# Designing a minibinder for endoribonuclease YbeY

Target, YbeY from Candidatus Wildermuthbacteria: MVEIRNTTKMRVPGAFLKALARKVFAKEKAKKRDVSVVFLKEKEAQALNKLYRGKTYVPNVLSFEMEELGLGEIVLCPKVISQDAKKYGITFKQELALVFVHGLLHLLGYSHKEIEKKSKQYV

Starting binder: MKKSEEKLEKIIEKVEEEAEKAANSDDEEIADKKAEVPKVYELVKKETDEELAKELAKIFFRLLIKFAQLLAEMEQ

This is the structural model for those sequences.
């Protein structure tokens, strides 16, 4: 199950993200997971990155898991994703999809190298 | 020990560190979340009923996010 909360003023394509998550879980043959997705403002995402990783930069995505309970939390900063999309010459929706799939694969336990290879098939 | 538990325990330590810095600010809501975040995490660890543990873990994540939002508000 995927639940989405948006605490920002930016519009986000929630139905698209839910459909993308279903596709990823089905294709990776993932066990049933409960995933919460939260969109945060830049300063809020930054504060969470300090708590989680001890880093001070504003992240585009953070992922948290309690594997024993089959729970995952994905935090997204839509402003950073929008800025990155412009930098790469792609749409917000395209960059969001790449970043979100990266977060999902991370929750499923794949290494960073595996994620780089696998994520291409979903976007 | 599981990797996810190690990460969460380090986050709890960081919550305590950041809350100590904020204690000099007299922010009541940060003081409340300082106590609540680790308490709820301990309840998750103690709970043997899987369904209840999931509900407590969801509460823990929401509290953690709220704490980060309060820190961001304070640092403006």
């Amino acid at each position: 199950m995927v639940e989405i909360r948006n605490t920002t003023k930016m519009r986000v394509p929630g139905a698209f993200l839910k459909a993308l998550a279903r596709k990823v879980f089905a294709k990776e043959k993932a066990k049933k997971r409960d995933v919460s997705v939260v969109f945060l403002k830049e300063k809020e995402a930054q504060a969470l990155n300090k708590l989680y990783r001890g880093k001070t930069y504003v992240p585009n995505v953070l992922s948290f898991e309690m594997e024993e309970l089959g729970l995952g939390e994905i935090v997204l900063c839509p402003k950073v994703i929008s800025q990155d999309a412009k930098k790469y010459g792609i749409t917000f929706k395209q960059e969001l999809a790449l970043v979100f799939v990266h977060g999902l694969l991370h929750l499923l336990g794949y290494s960073h190298k595996e994620i780089e290879k696998k994520s291409k098939q979903y976007v | 020990m599981k990797k996810s538990e190690e990460k969460l325990e380090k986050i709890i330590e960081k919550v305590e560190e950041e809350a100590e810095k904020a204690a000099n600010s007299d922010d009541e809501e940060i003081a409340d979340k300082k106590a609540e975040v680790p308490k709820v995490y301990e309840l998750v660890k103690k709970e043997t009923d899987e369904e209840l543990a999931k509900e407590l873990a969801k509460i823990f994540f929401r509290l953690l996010i709220k704490f980060a939002q309060l820190l961001a508000e304070m640092e403006q």

All structures and effects on binding are computed, not measured.

## 1. Ile11 to Val, Leu64 to Ile, Ile65 to Thr

Binder Ile11 touches target Tyr52 and Phe64, Leu64 touches target Leu48, and Ile65 touches target Val38, Leu40 and Glu73. Should we expect these edits to improve the binder?

Yes, improvement is expected, and this becomes the running best. Val11 and Ile64 meet target Tyr52, while Thr65 keeps only target Leu40. Threonine may suit the acidic surroundings better, though no edit is tested alone.

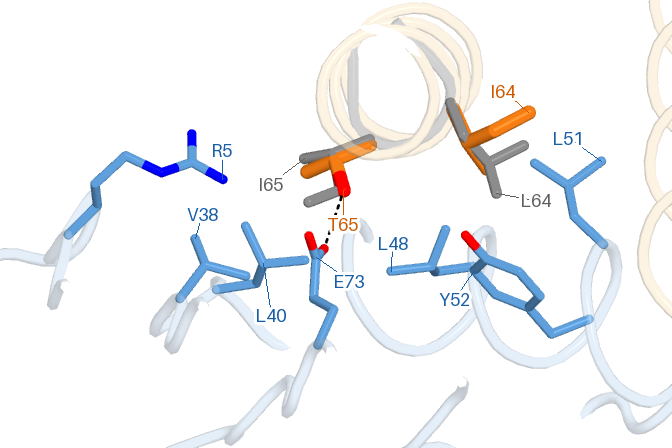
Ile65 to Thr and Leu64 to Ile (old gray, new orange), with target Leu40, Leu48, Tyr52 and Glu73 in blue. In every panel, a dashed line is a polar contact in that particular model; the text counts only contacts that most of the models share.

## 2. Val11 to Ile, Val15 to Ala

Val11 rests against target Tyr52, and Val15 against target Leu51. How should this design compare with the running best?

Binding is likely much impaired, and no reliable complex emerges. Alanine may be too short to cover target Leu51.

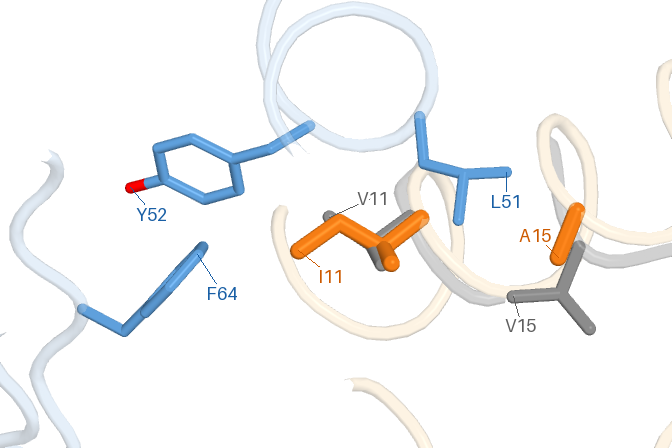
Val11 to Ile and Val15 to Ala, with target Leu51, Tyr52 and Phe64.

## 3. Glu18 to Met, Phe61 to Tyr

Glu18 touches target Leu51 and forms a salt bridge with target Lys50; Phe61 contacts target Phe64, Met66 and Glu73. Is binding enhanced?

No, predicted binding is greatly diminished, and the binder's placement is uncertain. Losing a charge pair or burying a hydroxyl could be responsible.

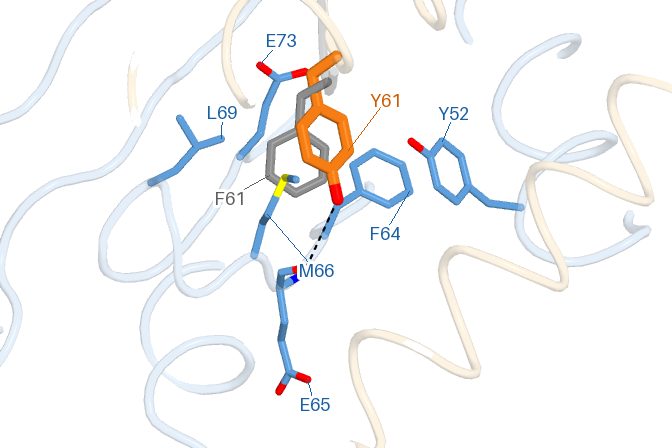
Phe61 to Tyr, with target Phe64, Met66 and Glu73.

## 4. Glu50 to Met, Ala57 to Tyr, Ala68 to Phe

Glu50 has no lasting contact, Ala57 meets target Met66, and Ala68 meets target Ala47 and Leu48. Should I expect a boost?

No, expect a steep decline, without a dependable docking. Aromatic rings probably overfill the space the alanines occupy.

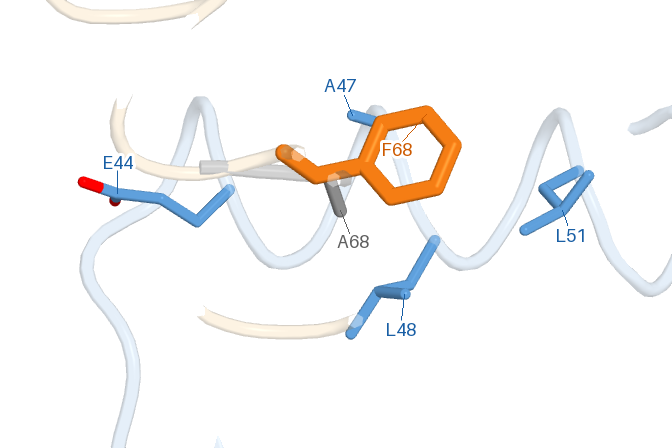
Ala68 to Phe, with target Ala47 and Leu48.

## 5. Val11 to Asn, Gln76 to Arg

Val11 touches target Tyr52, while the terminal Gln76 has no regular partner. Should we expect improvement?

No, expect a large decline. The binder shifts, Asn11 only grazes target Tyr52, and Arg76 approaches target Lys43. Lost hydrophobic packing and charge repulsion may both contribute.

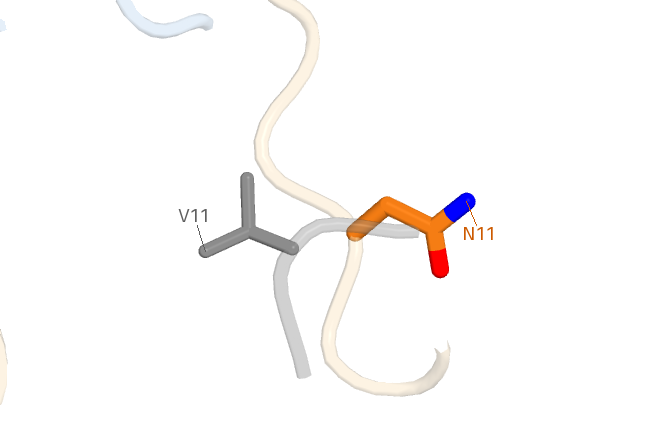
Val11 to Asn, with the old binder laid onto the new pose and no target residue close enough to draw.

## 6. Ser4 to Thr, Lys14 to Asn

In the first helix, Ser4 hydrogen-bonds to target Glu68, and Lys14 lies against target Lys50 and Leu51. What binding outcome is expected?

Binding is likely improved, making this the running best. Thr4 keeps the hydrogen bond, adds a backbone one to target Glu68 and touches target Met66. Asn14 hydrogen-bonds to the backbone of target Lys50 and Leu51. Together they plausibly anchor the helix at two points.

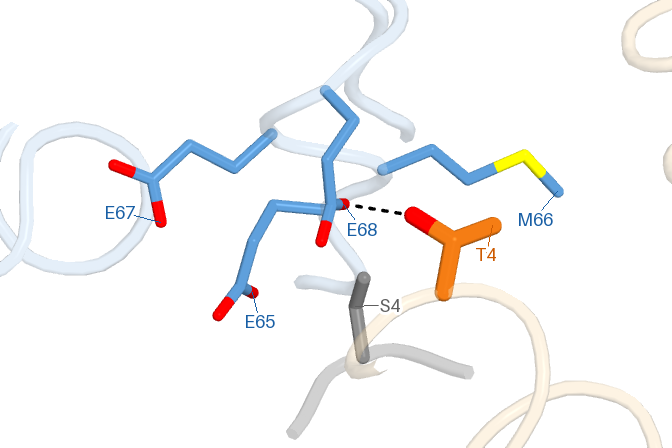
Ser4 to Thr, with target Met66 and Glu68.

## 7. Met1 to Val, Glu50 to Asn, Ala68 to Met, Ala72 to Trp

Met1 touches target Leu69, and Glu50 brushes target Glu68. Ala68 faces target Ala47 and Leu48, and Ala72 target Lys43 and Glu44. Does this design enhance binding?

No, predicted binding falls sharply, with no trustworthy complex. Bulk at binder positions 68 and 72 may push the target helix away.

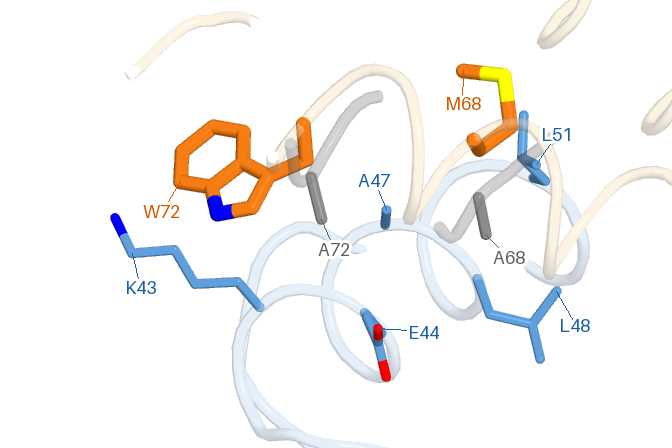
Ala68 to Met and Ala72 to Trp, laid onto the earlier pose, with target Lys43, Glu44, Ala47 and Leu48.

## 8. Thr4 to Lys, Glu18 to Gln, Arg62 to Tyr, Ile64 to Tyr

Thr4 hydrogen-bonds to target Glu68, Glu18 touches target Lys50 and Leu51, Arg62 pairs with target Glu3, and Ile64 meets target Leu51 and Tyr52. Is a boost likely?

No, expect a severe decline, with the docking unresolved. Lost polar bonds and crowding at binder position 64 are possible causes.

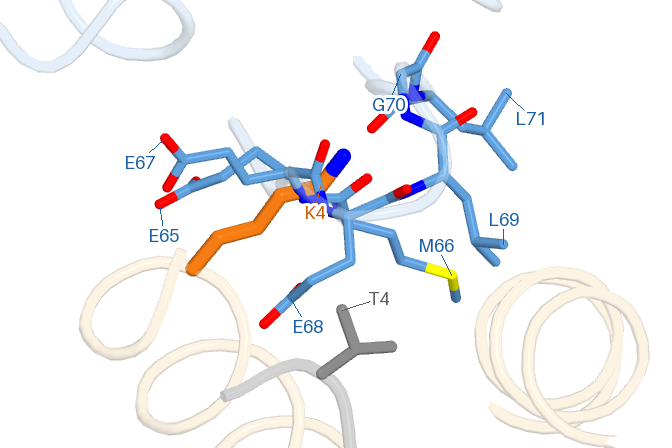
Thr4 to Lys, laid onto the earlier pose, with target Met66 and Glu68.

## 9. Lys2 to Arg, Val44 to Ile, Phe61 to His, Ala68 to Pro

Lys2 and Val44 graze target Glu68 and Leu69, respectively. Phe61 contacts target Phe64, Met66, Leu71 and Glu73, and Ala68 target Ala47 and Leu48. Should the binder improve?

No, expect a major decline and no reliable placement. Proline may distort the third helix, and histidine may be too polar for a largely hydrophobic patch.

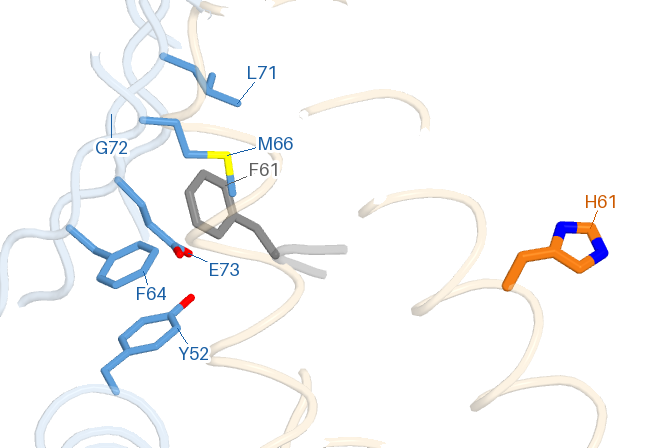
Phe61 to His, laid onto the earlier pose, with target Phe64, Met66 and Leu71.

## 10. Lys2 to Asp, Val44 to Ala, Glu50 to Met, Ala72 to Leu

Lys2 and Glu50 brush target Glu68, Val44 brushes target Leu69, and Ala72 sits against target Lys43 and Glu44. How should binding compare?

It is likely much impaired. Leu72 additionally reaches target Ala47, but the binder shifts and loses contacts near its N-terminus. The larger side chain may lever it out of position.

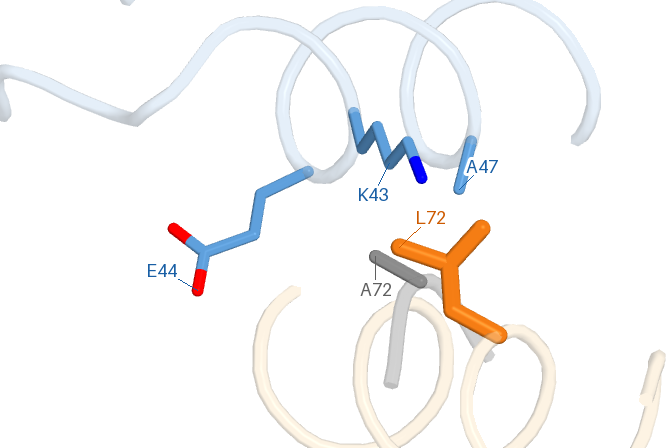
Ala72 to Leu, with target Lys43, Glu44 and Ala47.

## 11. Val11 to Ile, Phe61 to Ala, Thr65 to Val

Val11 touches target Tyr52 and Phe64, Phe61 covers the patch around target Met66, and Thr65 meets target Leu40. Is binding enhanced?

No, modelled binding is greatly diminished. Val65 adds target Val38, but Ile11 has no stable contact and Ala61 only skims target Glu73. Removing the ring probably leaves a cavity.

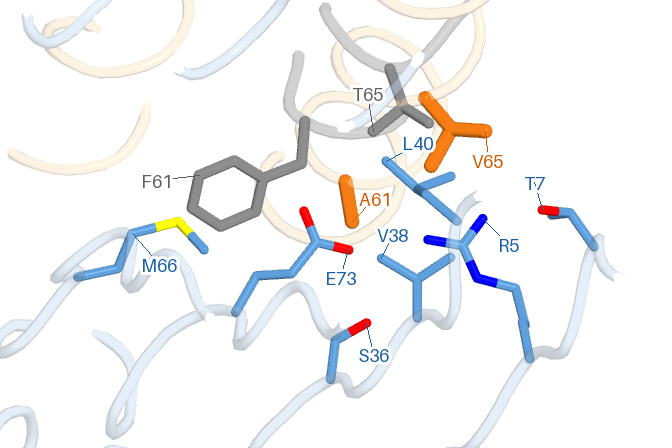
Phe61 to Ala and Thr65 to Val, with target Val38, Leu40, Met66 and Glu73.

## 12. Glu18 to Ile, Gln69 to Arg

Glu18 lies against target Lys50 and Leu51, and Gln69 against target Glu44. Should I expect a boost?

No, expect a large decline, although Arg69 forms a salt bridge with target Glu44. Ile18 loses target Lys50, and several N-terminal contacts disappear, which may outweigh the new charge pair.

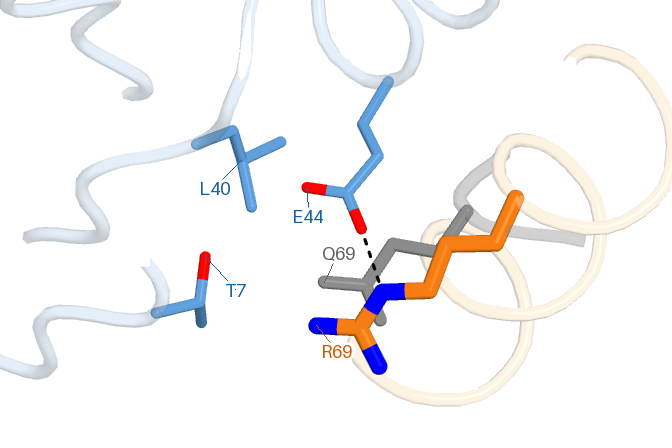
Gln69 to Arg, with target Thr7, Leu40 and Glu44.

## 13. Val11 to Ile, Phe61 to Leu

Val11 meets target Tyr52 and Phe64; Phe61 meets target Phe64, Met66, Leu71 and Glu73. Should we expect improvement?

No, expect a decline. Ile11 keeps both partners, Leu61 loses target Leu71, and the N-terminus loses backbone hydrogen bonds to target Glu68. Isoleucine's extra bulk may nudge the first helix.

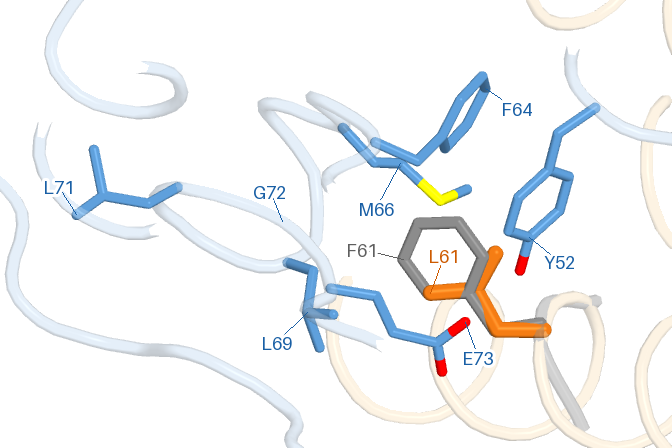
Phe61 to Leu, with target Phe64, Met66, Leu71 and Glu73.

## 14. Thr4 to Lys, Glu18 to Trp, Arg62 to Tyr, Ala72 to Tyr

Thr4 hydrogen-bonds to target Glu68, Glu18 touches target Lys50 and Leu51, Arg62 pairs with target Glu3, and Ala72 faces target Lys43 and Glu44. What outcome is expected?

Binding is likely far weaker, and no convincing complex forms. The edits probably sacrifice polar bonds while crowding the interface.

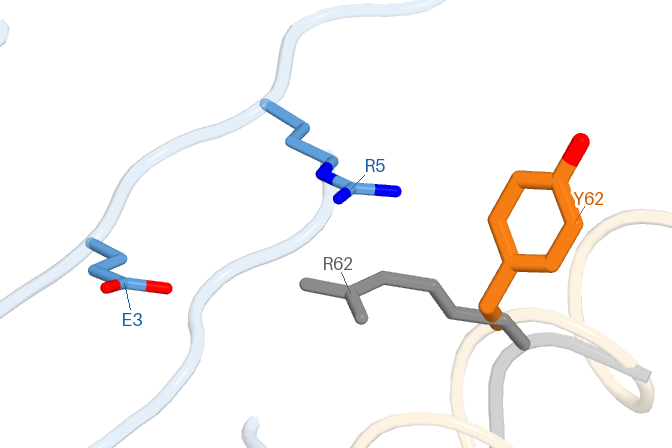
Arg62 to Tyr, with target Glu3 and Arg5.

## 15. Glu9 to Lys, Phe61 to Leu, Phe67 to Leu, Glu75 to Gln

Glu9 has no regular partner, Phe61 covers the patch around target Met66, Phe67 touches target Leu51, and Glu75 forms a salt bridge with target Lys50. Is binding enhanced?

Yes, predicted binding is enhanced, and this becomes the running best. Leu61 trades target Leu71 for target Tyr52, and binder Val15 regains target Leu51. Lys9, Leu67 and Gln75 make little or no target contact. Smaller side chains may let the helices settle closer. Leu61 also appears in design 13, so its value may depend on the accompanying edits.

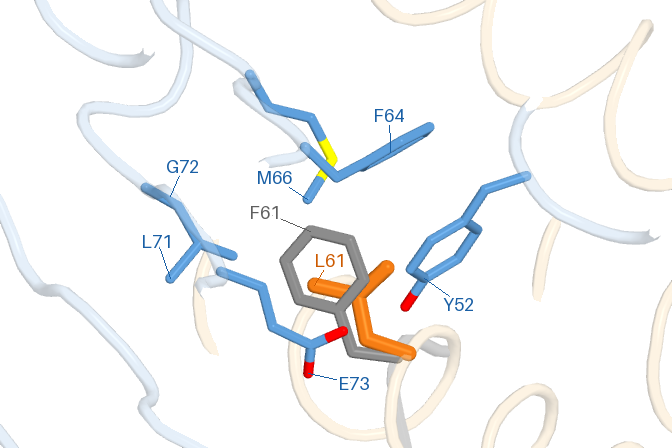
Phe61 to Leu, with target Tyr52, Phe64, Met66 and Glu73.

## 16. Asn24 to Pro, Ala31 to Lys, Glu50 to Lys

These binder residues, in a loop and the second and third helices, make no lasting target contact. Should I expect a boost?

No, expect a decline. The replacements also stay off the target, yet binder Met1 and Thr4 lose contacts. Nothing the edited residues touch explains this.

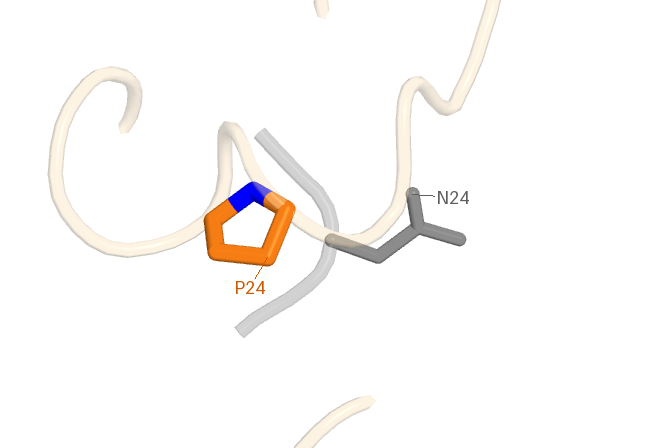
Asn24 to Pro, with the old binder laid onto the new pose and no target residue close enough to draw.

## What this target wants

Design 15, which also carries the edits of designs 1 and 6, is the overall best and is predicted to bind far better than the start.

Its sequence: MKKTEEKLKKVIENVEEEAEKAANSDDEEIADKKAEVPKVYELVKKETDEELAKELAKIFLRLITKLAQLLAEMQQ

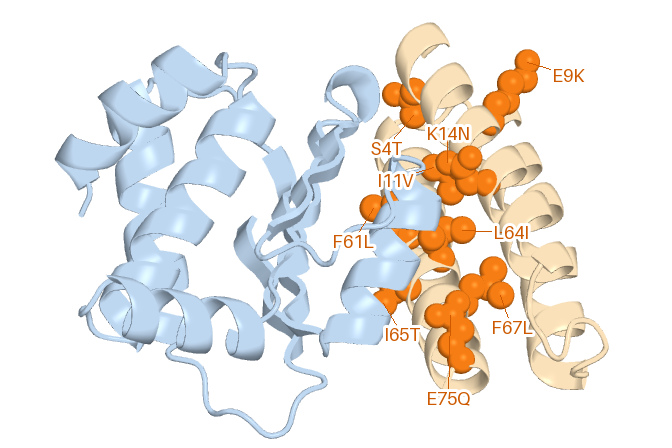
The final complex, with the target pale blue, the binder pale orange and side chains that differ from the start as orange spheres.

The predictions favor medium-sized hydrophobic side chains at the center: binder Val11, Val15, Leu61 and Ile64 against target Leu51, Tyr52, Phe64 and Met66. Phenylalanine also fits at binder position 61. Alanine is favored at the close approaches, binder positions 57, 68 and 72, and threonine at 65 beside target Leu40.

Around this center, they favor polar anchors: hydrogen bonds from Thr4 to target Glu68 and from Asn14 to the target backbone, plus salt bridges from Lys54 and Lys58 to target Asp34 and from Arg62 to target Glu3.

They disfavor designs that enlarge those alanines, replace binder Glu18, put asparagine at 11, or put alanine, histidine or tyrosine at 61. Because every design combines edits, these position-by-position preferences remain inferences.